Mutational analysis of a minibinder against an EVE domain-containing protein

The target was an EVE domain-containing protein from a Deltaproteobacteria bacterium.

Target sequence: MPAFLLTWSPERFAWTDLPRMASRVRRGRRVCDSWSCARSKQIRRGDRLFMLRQGAEPRGLFGSGRASTDWYEGPNWRGPGYCHYVDLVYDVLLDPARDAILPREALRAGKLARVHWDTQSSGVRIPDEVVAELERTWASLSAGR

Starting binder sequence: HSPPYDRDWLDRLLDFLERRFRRRLADDGMGAEDAEDLRERFERGLEYLRDHGPSDDDAVRAAFFRQ

Here is the predicted structure of the unmutated complex.
């Protein structure tokens, strides 16, 4: 199953609804969302997605889900033309202000270190050989949330 | 920097946001409570856009675009 990163930097984008959304996911509600994926043409319905917090501490993985659509085109809200988006449903969504996330330091260990965790772009594919270790590490952190 | 300010661009943005909202609302696993939450999120986003305009990057990002 292919896996991709979706990135968020709070310095570029305030996510004021995140605490409420995270609470709903924790309570087992179905929470849908949409993310930009730059110009990627790779994400398909069912693909695994991980949410990576950048820009300000704490940095690391704070969420996961699955694509509910293939990538699709929409207006580039910051300029002319179009960019790519994907819809998704979260299975885990943490609020970094209240919850421990999978910190960037842990992501630099073992096979996980092969991933470009400094990326600022959404839609970066996680190497297939890393995905199993990432899922295990992520599951151990997110258990009992 | 700021998006182009023509009526056609704004119309395309609003149309895109509504189509996206309706697609998400039509999701097979969407129960009534989750659909109401999604509607509330969408309406709140439109309110931000109205209050801050399409040239206010934070309002548009907060309402409609994860990045």
């Amino acid at each position: 199953m292919p896996a991709f990163l979706l990135t968020w930097s709070p310095e570029r984008f305030a996510w004021t609804d995140l605490p409420r959304m995270a609470s709903r996911v924790r309570r087992g509600r179905r929470v849908c969302d949409s993310w930009s994926c730059a110009r990627s043409k790779q994400i398909r319905r069912g693909d695994r997605l991980f949410m990576l917090r950048q820009g300000a501490e704490p940095r690391g993985l704070f969420g996961s889900g699955r694509a509910s659509t293939d990538w699709y085109e929409g207006p580039n809200w910051r300029g002319p033309g179009y960019c790519h988006y994907v819809d998704l449903v979260y299975d885990v969504l943490l609020d970094p202000a209240r919850d421990a996330i999978l910190p960037r330091e842990a992501l630099r260990a073992g096979k996980l270190a092969r991933v470009h965790w400094d990326t600022q772009s959404s839609g970066v594919r996680i190497p297939d050989e890393v995905v199993a270790e990432l899922e295990r590490t992520w599951a151990s952190l997110s258990a009992g949330r | 920097h700021s998006p182009p300010y023509d009526r056609d661009w704004l119309d395309r943005l609003l149309d895109f946001l509504e189509r996206r909202f309706r697609r998400r609302l039509a999701d097979d696993g969407m129960g009534a409570e989750d659909a109401e939450d999604l509607r509330e999120r969408f309406e709140r986003g439109l309110e931000y856009l109205r209050d801050h305009g399409p040239s206010d990057d934070d309002a548009v990002r907060a309402a409609f675009f994860r990045q």

All structures and binding effects described here came from computation, and none was measured.

1. The first variant carried D37F in helix 2 and R66N in the binder's tail. D37 had formed salt bridges with target R20 and R24, while R66 had contacted target F13, W15, D33, W35 and S36. The variant was predicted to bind more tightly and became the parent sequence. F37 lay against target R20, M21 and R24, and N66 touched target F13 and hydrogen-bonded to A14 and T16. Arginine stems and methionine offer nonpolar surface that may suit a phenyl ring, although either mutation could have supplied the gain.

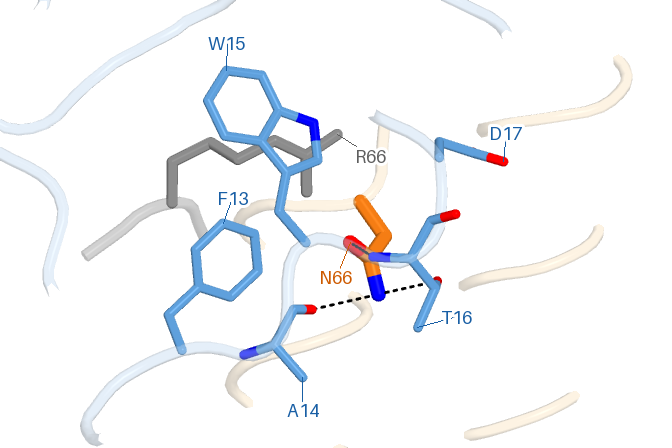
R66N near target F13, A14 and T16, with the old side chain gray, the new one orange and target residues blue. In every panel, a dashed line is a polar contact in that particular model; the text follows the consensus of the predictions, so the two can differ.

2. R23W in helix 1 was paired with N66Y. R23 had hydrogen-bonded to target Y72 and paired with D87, and N66 had bonded to target A14 and T16. Predicted binding was far weaker. W23 found no lasting contact, and Y66 rested against target D33. Losing polar bonds at both sites probably outweighed the added aromatic surface.

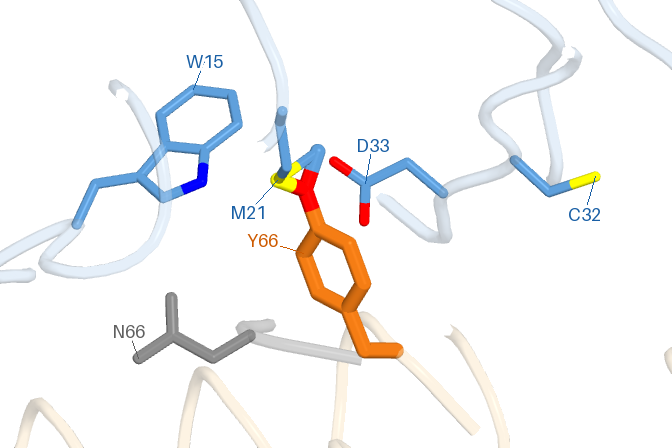
N66Y near target W15, M21, C32 and D33.

3. R24E in helix 1 accompanied N66T. Binder R24 had touched target D33 and bonded to the C32 backbone, while N66 had engaged target F13, A14 and T16. This variant was predicted to bind more weakly. E24 hydrogen-bonded to target S34 but sat near D87, and T66 contacted target W15, D33 and W35. Repulsion between the carboxylates may have added to the loss of the asparagine's bonds.

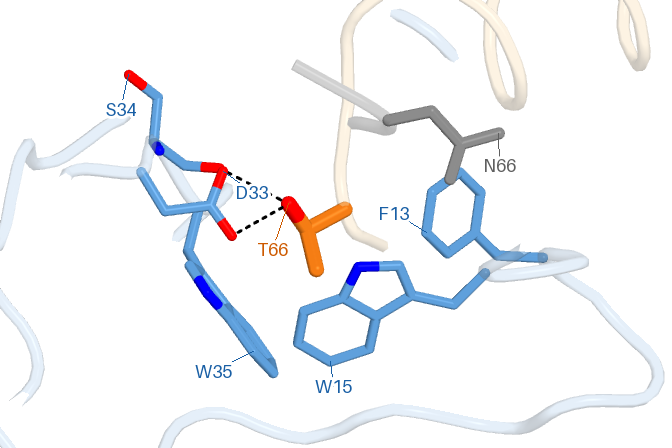
N66T near target F13, W15, D33 and W35.

4. F16N in helix 1 was combined with F65Y in helix 3. F16 had covered target Y72, G74, P75 and Y85, and F65 had met target F13 and W77. The pair was predicted to bind far more weakly, and no reliable complex emerged. A small polar asparagine would plausibly cover the ring-rich patch poorly, though the new tyrosine hydroxyl could also have interfered.

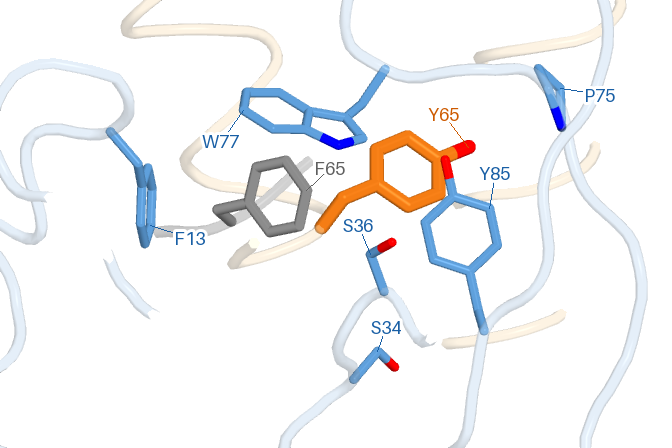
F65Y near target F13, P75, W77 and Y85.

5. M30G altered a loop residue that had touched target C32, and D34N neutralized a helix 2 residue that had paired with target R24 and R29. Binding was computed to be much weaker. G30 only grazed target R30, as N34 did target R24 and R30. The likely costs were the missing methionine packing and the loss of a negative charge facing clustered arginines.

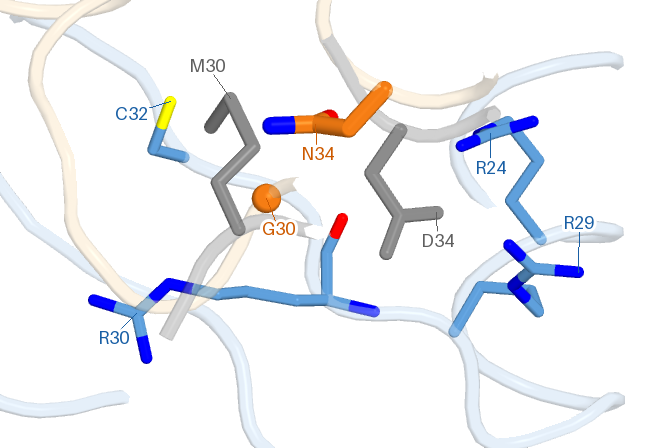
D34N and M30G near target R24, R29, R30 and C32.

6. F16H was tested with N66Y, changing the residue on the target's Y72, G74, P75 and Y85 patch and the one bonded to target A14 and T16. The variant was expected to bind more weakly. H16 kept the patch except for Y85, and Y66 leaned on target W35. Histidine's greater polarity and the lost tail hydrogen bonds may both have contributed.

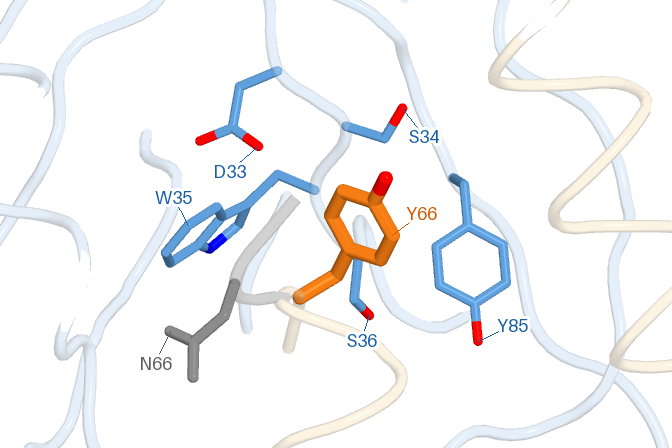
N66Y near target D33, S34, W35 and S36.

7. W9H and F16M both lay in helix 1. W9 had hydrogen-bonded to the target G79 backbone, and F16 had occupied the patch around target P75. Predicted binding was essentially unchanged, and the parent sequence was retained. H9 bonded to the target N76 backbone, while M16 covered target G74, P75 and Y85. This suggested that a nonpolar side chain could serve at position 16 without being aromatic.

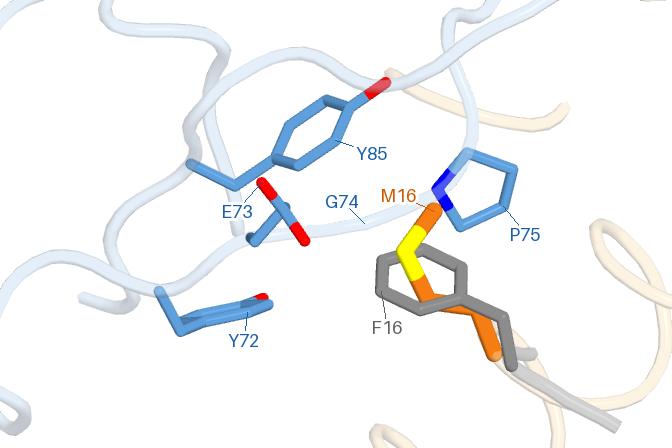
F16M near target Y72, G74, P75 and Y85.

8. D28N in the loop after helix 1 and A62R in helix 3 replaced residues with no persistent target contact. Predicted to bind more tightly, this variant became the parent sequence. N28 still lacked a steady partner, and R62 only brushed target F13, A14 and T16, so direct contacts did not explain the gain. The effect may have been indirect, since binder R24 gained packing against target C32 and D87, and binder D34 bonded to the target R30 backbone.

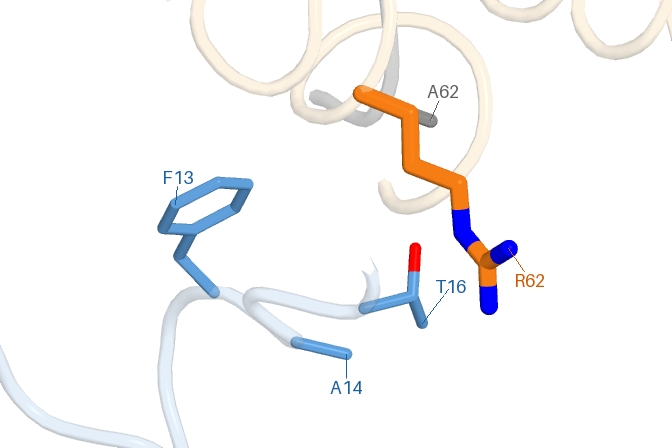
A62R near target F13, A14 and T16.

9. R20A in helix 1 was introduced with F37Y. Binder R20 had touched target S34, and F37 had lain across target R20, M21 and R24. The result was far weaker predicted binding. A20 had no stable contact, whereas Y37 kept the ring's packing and added a hydrogen bond to target D17. This pointed to the lost arginine, although a penalty for burying the hydroxyl could not be excluded.

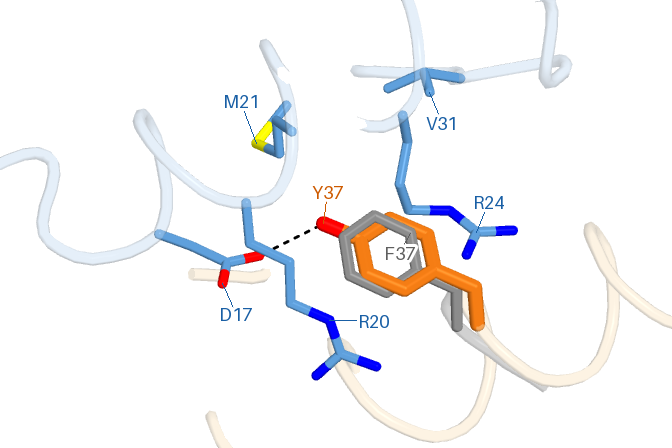
F37Y near target D17, R20, M21 and R24.

10. R24A was combined with M30L. Binder R24 had contacted target C32, D33, S34 and D87, and M30 had touched target C32. The variant was predicted to bind more tightly and was carried forward as the parent sequence. A24 scarcely reached target C32, and L30 settled against target R30. Binder N28 now met target C32 and made a backbone hydrogen bond to R30. Removing the long arginine may have let the loop seat better, but its effect was not separated from the leucine's.

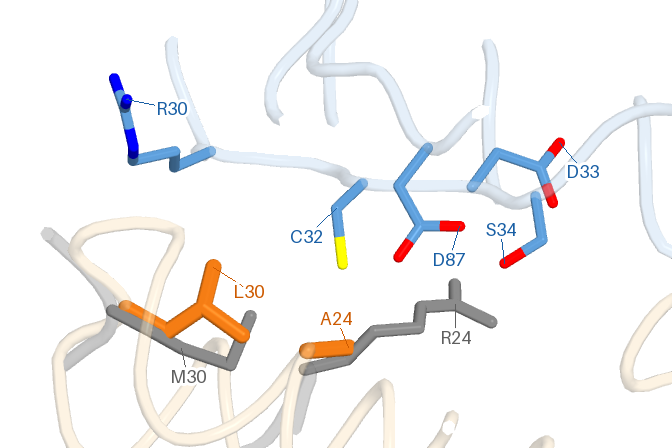
R24A and M30L near target R30, C32, D33, S34 and D87.

11. R20Y and E40F replaced charged residues with aromatic ones. Binder R20 had rested on target S34 and Y72, and E40 in helix 2 had formed a salt bridge with target R20. This variant was predicted to bind much more weakly and could not be placed with confidence. Phenylalanine cannot maintain that salt bridge, and a rigid ring may have fitted poorly in place of the binder's flexible arginine.

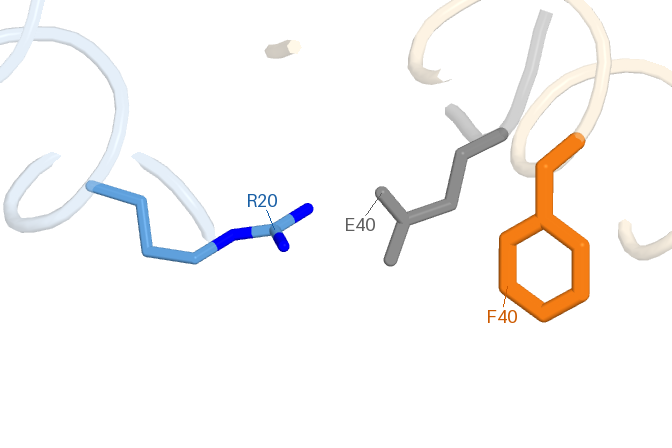
E40F near target R20.

12. F37E was paired with F64A in helix 3. F37 had covered target R20, M21, R24 and V31, and F64 had covered target P75, N76, W77 and Y85. Predicted binding fell sharply, leaving no dependable model of the complex. Removing large nonpolar contacts from separate patches was the likely cause, even though glutamate could in principle pair with the target's arginines.

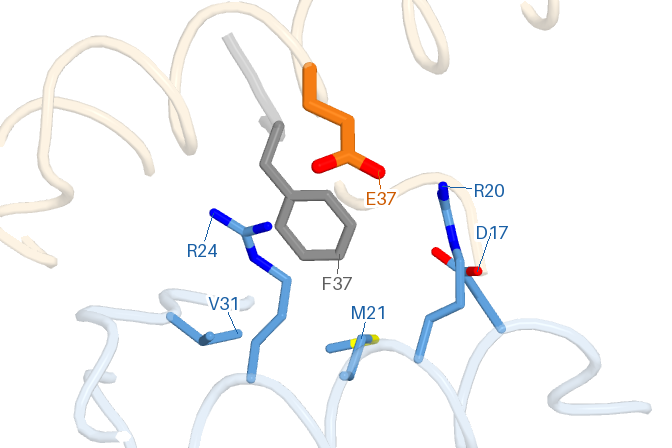
F37E near target R20, M21, R24 and V31.

13. R20H accompanied R61K in helix 3. Binder R20 had touched target S34 and Y72, while R61 had lain against target R12 and W77 and bonded to the R12 backbone. The variant was predicted to bind far more weakly. H20 hydrogen-bonded to target S34 and Y72, but K61 kept only target W77, and binder R23 lost its salt bridge with target D87. Arginine's reach and flat guanidinium group may have mattered at either site.

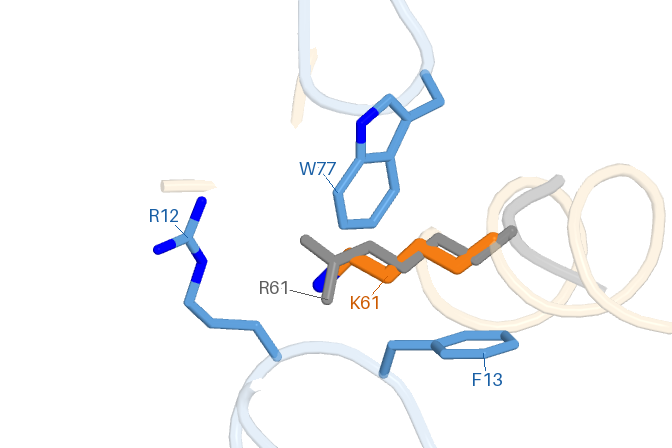
R61K near target R12, F13 and W77.

14. E33D and E40D shortened two acidic side chains in helix 2. E33 had paired with target R24 and R29, and E40 with target R20. Much weaker binding was predicted, and the binder's placement was uncertain. Because charge was preserved, the result suggested that side-chain reach mattered, or that aspartate's lower helix propensity unsettled the helix.

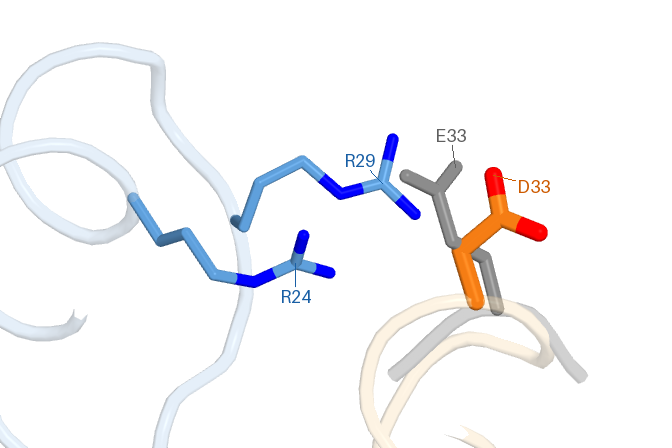
E33D near target R24 and R29.

15. F64D was tested with Q67T at the C terminus. F64 had occupied the patch around target W77, and Q67 had contacted target F13 and D17. This variant was predicted to bind more weakly. The binder shifted on the target, D64 held no steady contact, and T67 only skimmed target T7 and S122. A carboxylate probably suited the aromatic patch poorly, although the shift made the loss hard to assign.

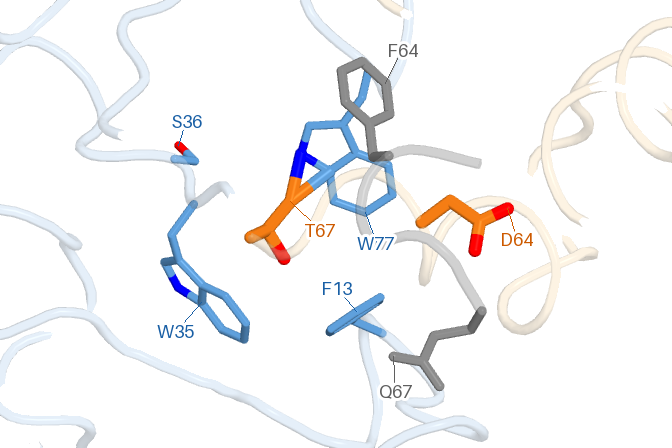
F64D and Q67T near target F13, W35, S36 and W77.

16. E33K reversed a charge that had paired with target R24 and R29, and F64L replaced the ring that had met target P75, N76, W77 and Y85. Binding was predicted to be far weaker, and no trustworthy arrangement was found. Repulsion between lysine and the target's arginines was a plausible cause, perhaps compounded by leucine's smaller surface.

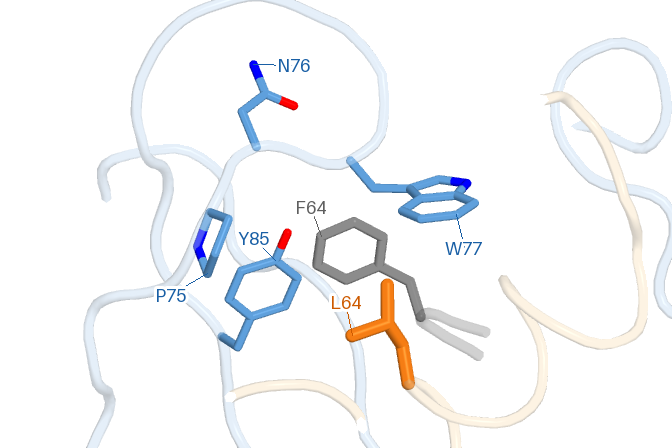
F64L near target P75, N76, W77 and Y85.

The best design was variant 10, which carried R24A, D28N, M30L, D37F, A62R and R66N. It was predicted to bind far more tightly than the starting binder, with a confidently modelled interface.

Final binder sequence: HSPPYDRDWLDRLLDFLERRFRRALADNGLGAEDAEFLRERFERGLEYLRDHGPSDDDAVRRAFFNQ

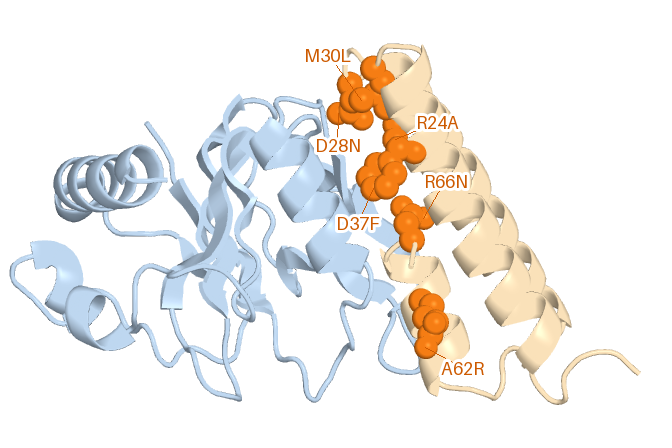
The final complex, with the target pale blue, the binder pale orange and side chains that differ from the start as orange spheres.

Overall, the predictions favored large nonpolar side chains on several target patches, although paired mutations left each position's role an inference. Binder F16 covered target Y72, P75 and Y85, where methionine also appeared acceptable. Binder F37 covered target M21 and the flanking arginines, while binder F64 and F65 gathered around target W77.

Around these contacts, the predictions favored binder E33, D34 and E40 facing target R20, R24 and R29, with both charge and length preserved. They also favored arginine at binder positions 20 and 23, beside target Y72, and at 61, beside target R12 and W77. Alanine at binder position 24, leucine at 30 and asparagine at 28 and 66 accompanied predicted gains. The changes to avoid, on this evidence, were small or polar replacements for the interface phenylalanines, substitution of those arginines, and shortening, neutralizing or reversing the acids at binder positions 33, 34 and 40.